# Mutating a nanobody against a FeoA family protein

The target is a FeoA family protein from Eggerthellaceae.

Target sequence: MKLSDARTGSAHTITACHASGPARARLDSLGLVVGERVDVLSSSWAGLILEIKGSRLALCKAVADTMEVSA

Starting nanobody, numbered sequentially along the chain: QVQLVESGGGSVQAGGSLRLSCAASGNTGRIVQLGWFRQAPGKEREGVAALDVDFDASYYADSVKGRFTVSLDNAKNTVYLQMNSLKPEDTALYYCAALVEIRSPGHRGPRFDYYWGQGTQVTVSA

Structure prediction before any mutation:
């Protein structure tokens, strides 16, 4: 499923990333890579607030659409 | 606290254009996303357009793609919504929203808070 469709309070594992260029580089630096677990702290139309390895980050919907996660 | 002040709303005939502005002020933290939402009478509030500062990315509702453009003036902390080829179904109260990153010493990571403006009315007559 797409990360952008994840619901508030859900947890998932990243299974694919289709981003390229600067967006991909930023995702890599944030630890948003295949195999990593993410907790969705909130989800809205504009984006998500995630927790990964104990740190919080905000991810816009357009970028979240490029990420696939386990159901 | 972040304060959001919308302007630029008004009445226009179908096919016309309007530009909305949303000025952000305050000292709460770093604005990481700015966007526009709208609510038509009898309908739920819906997202229209958003900008992500860190990813330099914009996002649009399907109903406005190709007609609306969101942009940001970082120096003034002001987001704009250029609305072209307006239709009667675009009639709504338009709200500005901001997602703000707030860092506190000794905490595990930043907090994110959403702030909303009061809204500006856009009316499109046939």
């Amino acid at each position: 499923m797409k990360l952008s469709d994840a619901r508030t309070g859900s947890a998932h594992t990243i299974t694919a990333c289709h981003a390229s260029g600067p967006a991909r580089a930023r995702l890599d630096s944030l630890g948003l890579v295949v195999g990593e677990r993410v907790d969705v702290l909130s989800s809205s139309w504009a984006g998500l607030i995630l927790e990964i390895k104990g740190s919080r980050l905000a991810l816009c919907k357009a970028v979240a659409d490029t990420m696939e996660v386990s159901a | 606290q972040v304060q959001l002040v919308e302007s630029g709303g008004g009445s226009v005939q179908a096919g016309g254009s309007l530009r909305l502005s949303c000025a952000a002020s305050g000292n709460t933290g770093r604005i990481v996303q700015l966007g526009w939402f709208r609510q038509a009478p009898g309908k739920e509030r819906e997202g229209v357009a958003a900008l992500d500062v860190d990813f330099d990315a914009s996002y649009y509702a399907d109903s406005v793609k190709g007609r609306f453009t969101v942009s940001l003036d970082n120096a003034k902390n002001t987001v704009y919504l250029q609305m072209n080829s307006l239709k009667p179904e675009d009639t709504a109260l338009y709200y500005c929203a901001a997602l703000v990153e707030i860092r506190s010493p000794g905490h595990r990571g930043p907090r994110f808070d959403y702030y909303w403006g009061q809204g500006t009315q856009v009316t499109v007559s046939a």

All structures and binding outcomes here are computed rather than measured.

## CDR1, CDR2 and the surface around target Cys60

The first mutant has isoleucine in place of Gln33 in CDR1, and is predicted to bind more tightly than the starting design. Glutamine only grazes target Ala46, Leu59 and Cys60, whereas isoleucine settles against Cys60, probably a better match for this nonpolar patch. In CDR2, Asp52 gains a hydrogen bond to the Cys60 backbone and Phe55 reaches target Leu30. This mutant becomes the baseline.

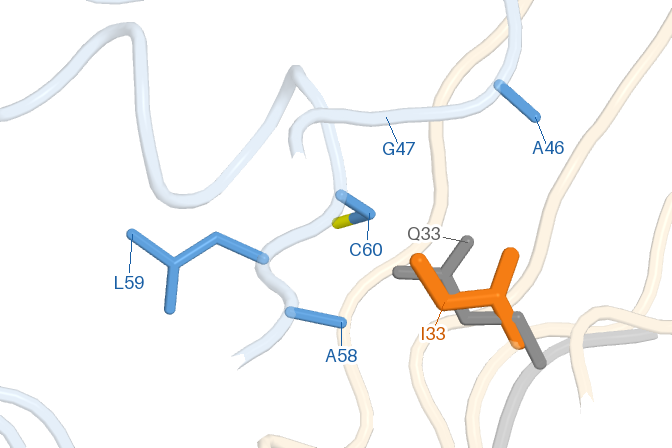
Isoleucine (orange) in place of Gln33 (gray), with target residues including Ala46, Leu59 and Cys60 in blue. These views use one predicted model apiece and draw its polar contacts as dashes; the text goes by what most predictions agree on, which may be fewer bonds.

With leucine in place of Phe55 and alanine in place of Tyr59, the binder suffers a large loss of predicted affinity. In the baseline, Phe55 lies against target Ala23, Arg26, Leu27, Leu30, Leu59 and Val63, while Tyr59 covers target Trp45, Lys61 and Ala62. The mutant cannot be placed reliably on the target. Losing both rings presumably removes too much packing, though the effects cannot be separated.

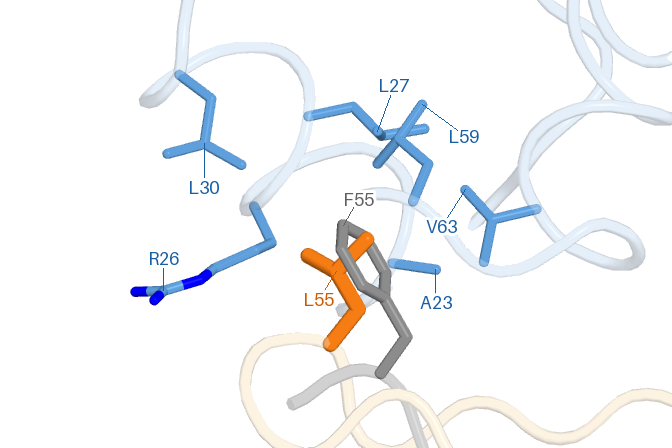
Leucine in place of Phe55, with target Ala23, Arg26, Leu27, Leu30, Leu59 and Val63.

Leucine in place of Ile33, together with phenylalanine in place of Leu99, gives a worse predicted binder than the baseline. Leu33 adds target Gly47 and Ala58 to its Cys60 contact, and Phe99 adds target Ala58 to Ile49. However, binder Phe112 loses target Leu57 and Ala58, and binder Asp54 loses target Arg26. The new side chains may be crowding out better contacts, and neither is kept.

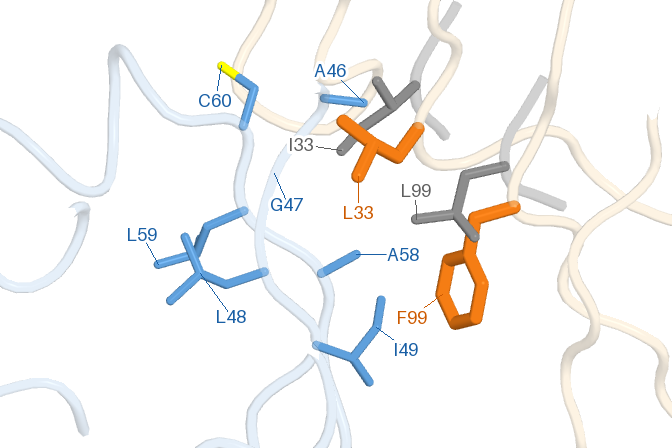
Leucine in place of Ile33 and phenylalanine in place of Leu99, near target Gly47, Ile49, Ala58 and Cys60.

## CDR2 and CDR3 across the target's helices and strands

With tyrosine in place of Pro110 in CDR3, the binder is expected to perform much like the baseline. The proline's backbone hydrogen-bonds to target Arg56, a residue the tyrosine merely brushes. The contacts do not explain why this loss costs so little. Proline stays.

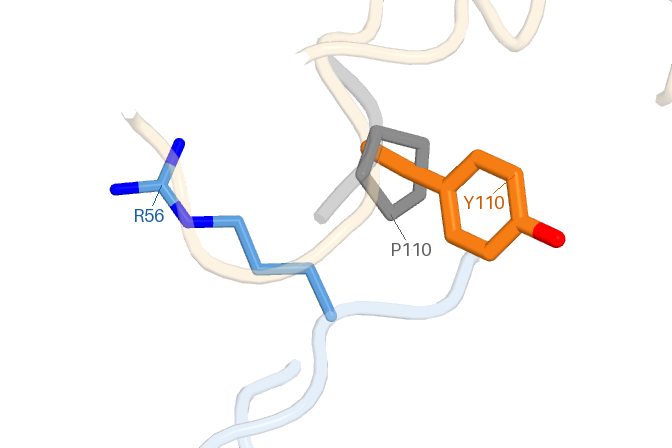
Tyrosine in place of Pro110, beside target Arg56.

The complex with glutamine in place of Ser58 and leucine in place of Tyr59 is predicted to be tighter than the baseline. Binder position 58 hardly meets target Ala62 with either side chain. At 59, leucine keeps target Trp45 and trades Lys61 and Ala62 for Ala46 and Cys60, while binder Pro110 gains packing against target Arg56. The leucine's fit to this nonpolar surface looks the likelier cause, but is not tested alone. Both mutations are carried forward.

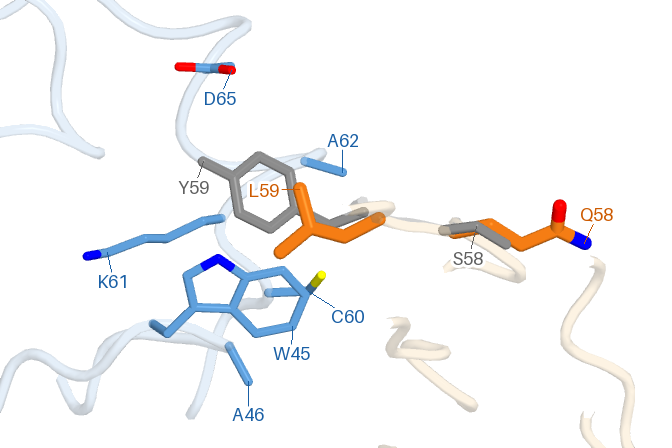
Glutamine in place of Ser58 and leucine in place of Tyr59, near target Trp45, Ala46, Cys60, Lys61 and Ala62.

Leucine in place of Phe112 weakens predicted binding. The ring spans Ile49, Arg56, Leu57 and Ala58 on the target's strands, and leucine falls short of Ala58. Binder Leu99 picks up that contact, but binder Leu59 loses its packing on target Cys60, as does Pro110 on target Arg56. A broad, flat side chain seems to suit this surface, and the baseline stands.

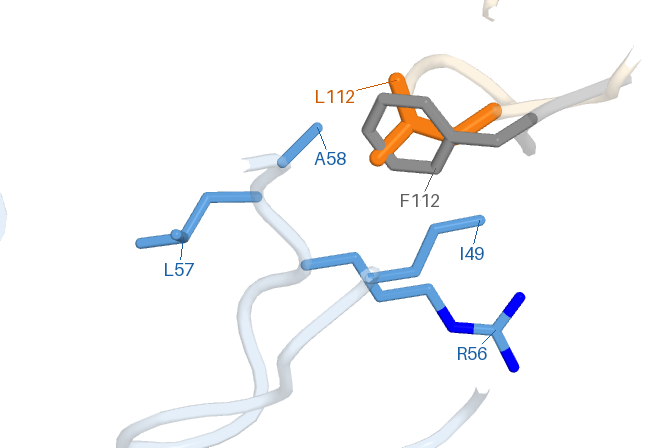
Leucine in place of Phe112, with target Ile49, Arg56, Leu57 and Ala58.

Next come glutamate in place of Phe55 and tyrosine in place of Phe112, and the modelled binding is far looser. No dependable binding geometry emerges to compare with the baseline, where Phe55 sits mainly against helices and Phe112 against strands. Burying a charge among the target's leucines is the more obvious liability, although the pair cannot establish that. The mutant is dropped.

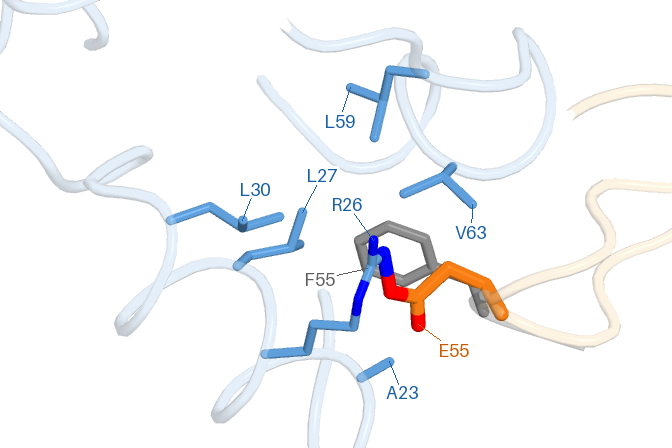
Glutamate in place of Phe55, with target residues including Arg26, Leu27 and Leu30.

The mutant with glutamine in place of Phe55 and tryptophan in place of Leu99 loses a great deal of predicted affinity. Gln55 hydrogen-bonds to target Arg26 and still rests against it and Val63, but gives up Ala23, Leu27, Leu30 and Leu59. Where Leu99 only skimmed target Ile49 and Ala58, tryptophan spreads over Ser42 to Ser44 and Gly47 to Ile49. Elsewhere in the binder, Ile33 gains packing while Asp54 and Leu59 lose some. The new contacts apparently cannot replace the buried phenyl ring, and the tryptophan may carry its own cost. Neither mutation is retained.

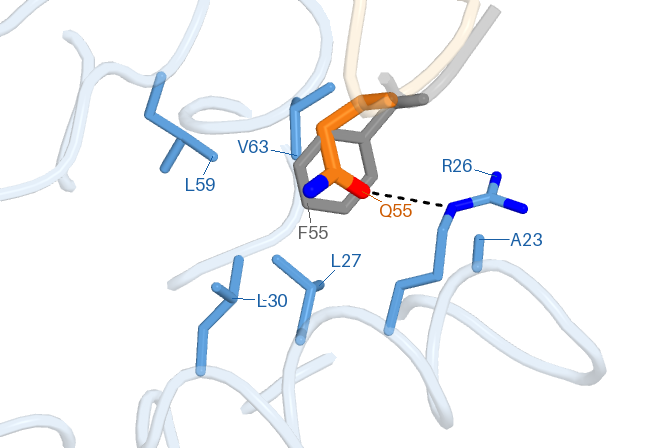
Glutamine in place of Phe55, with target residues including Arg26, Leu30 and Val63.

## CDR3 and the edges of the interface

Leucine in place of Gly109 makes a better predicted binder than the baseline. Glycine has no lasting contact, whereas leucine lies against target Ser55 and Arg56, and neighbouring binder Arg108 gains a hydrogen bond to the backbone of target Gly54. The added side chain probably helps seat the loop along the strand. Leu109 joins the baseline.

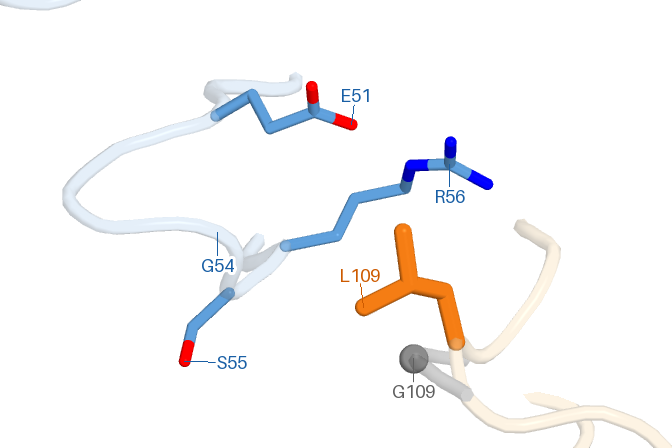
Leucine in place of Gly109, with target Glu51, Gly54, Ser55 and Arg56.

With phenylalanine in place of Gly106, predicted performance is about level with the baseline. Neither residue engages the target consistently, so the ring appears to have nothing to bury itself against. Glycine is kept.

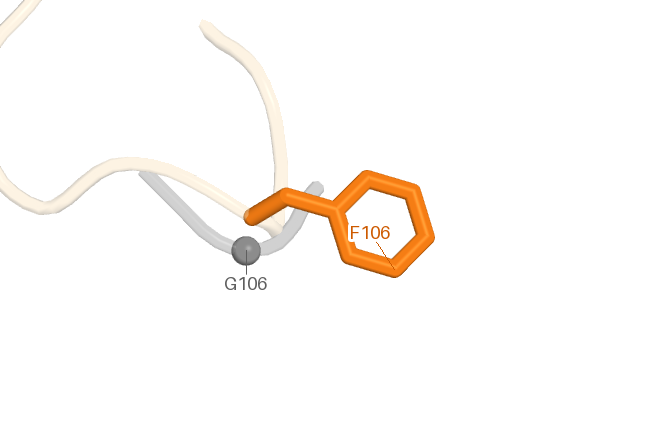
Phenylalanine in place of Gly106, with no target residue close enough to draw.

The complex carrying serine in place of Thr28 and arginine in place of His107 is expected to be about as tight as the baseline. These positions, in CDR1 and CDR3 respectively, make no persistent contact before or after, which probably explains the indifference. The baseline is unchanged.

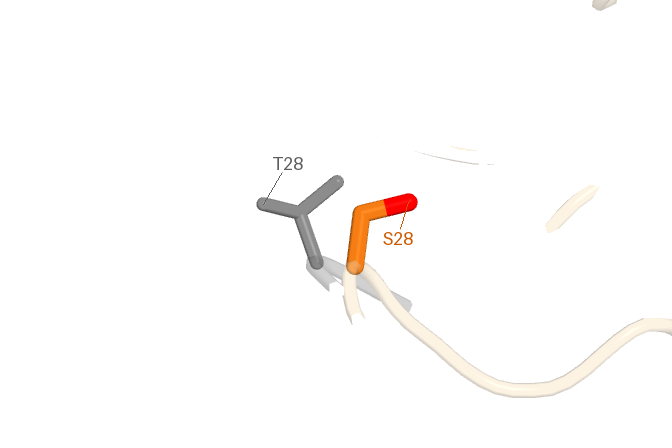
Serine in place of Thr28, with no target residue close enough to draw.

Tyrosine in place of Phe112, with tryptophan in place of Tyr114, strengthens predicted binding. Tyr112 preserves the ring's packing on target Ile49, Arg56, Leu57 and Ala58 and adds a hydrogen bond to the Arg56 backbone. Position 114 exchanges a hydrogen bond to target Ser44 for packing on Ala46. Either change could supply the gain, and both enter the baseline. Since tyrosine is accommodated here, Glu55 looks all the more responsible for the earlier collapse.

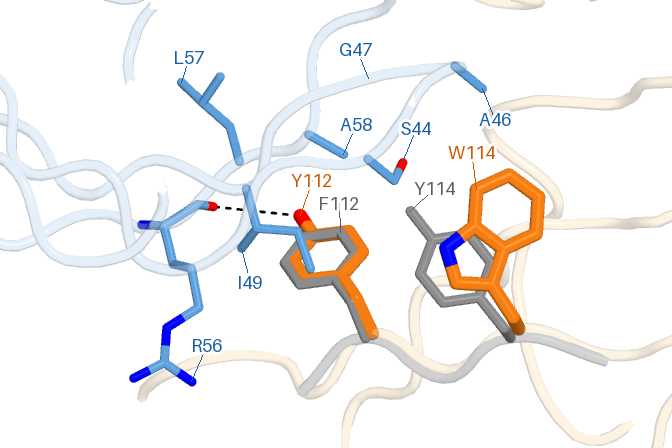
Tyrosine in place of Phe112 and tryptophan in place of Tyr114, near target Ser44, Ala46, Ile49 and Arg56.

## The three loops against the target

The next mutant has alanine in place of Gln58, and is computed to bind about as tightly as the baseline. Both side chains only graze target Ala62, which supports the idea that binder Leu59 drove the gain when it arrived with Gln58. Glutamine remains.

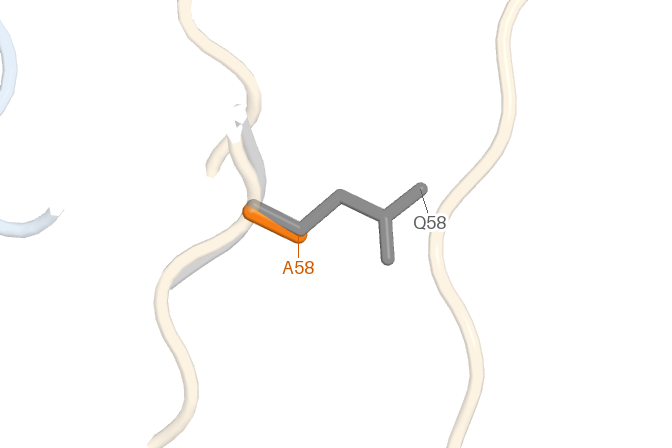
Alanine in place of Gln58, with no target residue close enough to draw.

With threonine in place of Ile33, the binder loses predicted affinity. Threonine makes no stable contact where isoleucine met target Cys60, and binder Leu59 also comes off that cysteine. Both side chains are beta-branched, so isoleucine's extra reach and nonpolar character seem to be what matter. It stays.

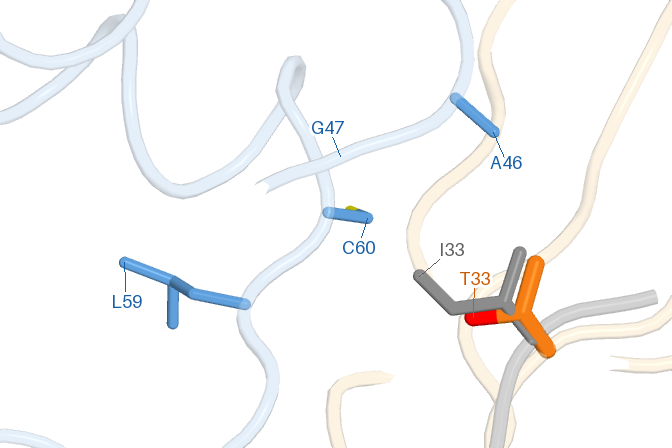
Threonine in place of Ile33, with target Ala46, Gly47, Leu59 and Cys60.

Glutamine in place of Phe55 and asparagine in place of Trp114 give a far worse predicted binder. Smaller polar groups replace the ring in the target's leucine-rich patch and the ring on target Ala46, and no convincing bound arrangement is found. Lost hydrophobic burial is the likely reason, with each mutation's share unknown. Both are discarded.

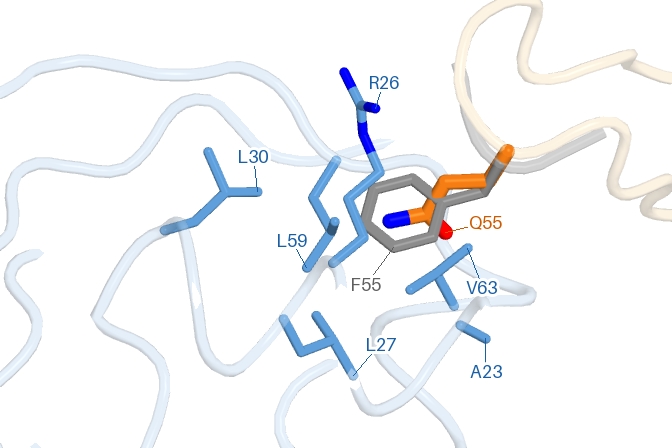
Glutamine in place of Phe55, laid onto the earlier design's pose, with target residues including Arg26, Leu27 and Leu30.

With aspartate in place of Pro110, the binder is predicted to underperform the baseline. Proline packs against target Arg56 and hydrogen-bonds to it through the backbone. Aspartate, despite its complementary charge, scarcely reaches the arginine, and binder Arg108 loses its bond to target Gly54. Proline may help shape this loop, but tyrosine was tolerated in an earlier baseline, so the cost could be particular to aspartate or to the remodelled loop. Proline is retained.

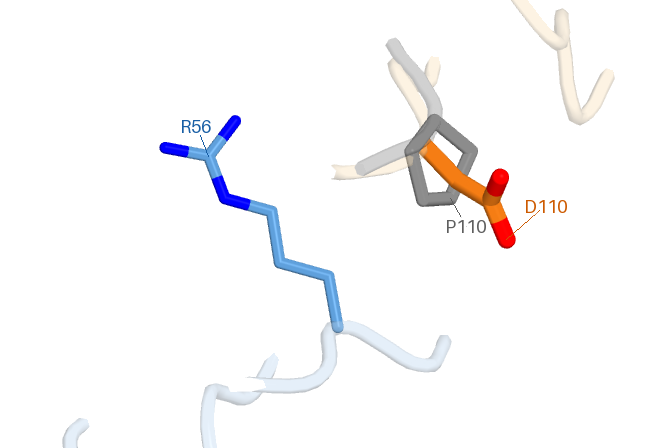
Aspartate in place of Pro110, beside target Arg56.

## The interface as a whole

The best design carries Ile33, Gln58, Leu59, Leu109, Tyr112 and Trp114. It is predicted to bind far better than the starting nanobody, with a confidently modelled interface.

Final sequence: QVQLVESGGGSVQAGGSLRLSCAASGNTGRIVILGWFRQAPGKEREGVAALDVDFDAQLYADSVKGRFTVSLDNAKNTVYLQMNSLKPEDTALYYCAALVEIRSPGHRLPRYDWYWGQGTQVTVSA

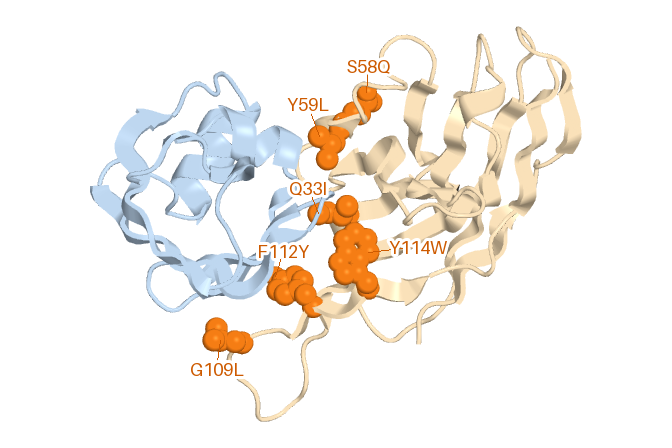
The final complex, with the target pale blue, the binder pale orange and side chains that differ from the start as orange spheres.

The predictions favor nonpolar packing supported by hydrogen bonds to the target's backbone. Binder Phe55 appears to anchor the patch around target Leu27 and Leu30: every mutant lacking it fares far worse, though each also carries another mutation. Around target Trp45, Ala46 and Cys60, the favored binder has aliphatic Ile33 and Leu59 and aromatic Phe37 and Trp114. Binder Asp52 bonds to the Cys60 backbone, and Asp54 forms a salt bridge with target Arg26. Along the target's strands, the predictions favor an aromatic ring at binder position 112 and leucine at 109, with Arg108 and Pro110 supplying hydrogen bonds.

They argue against smaller or polar residues at binder position 55, polar ones at 33, leucine at 112 and aspartate at 110. Large rings at 99 are also suspect, though seen only in paired mutations. The changes tried at 28, 58, 106 and 107, which have little or no contact with the target, appear to offer little.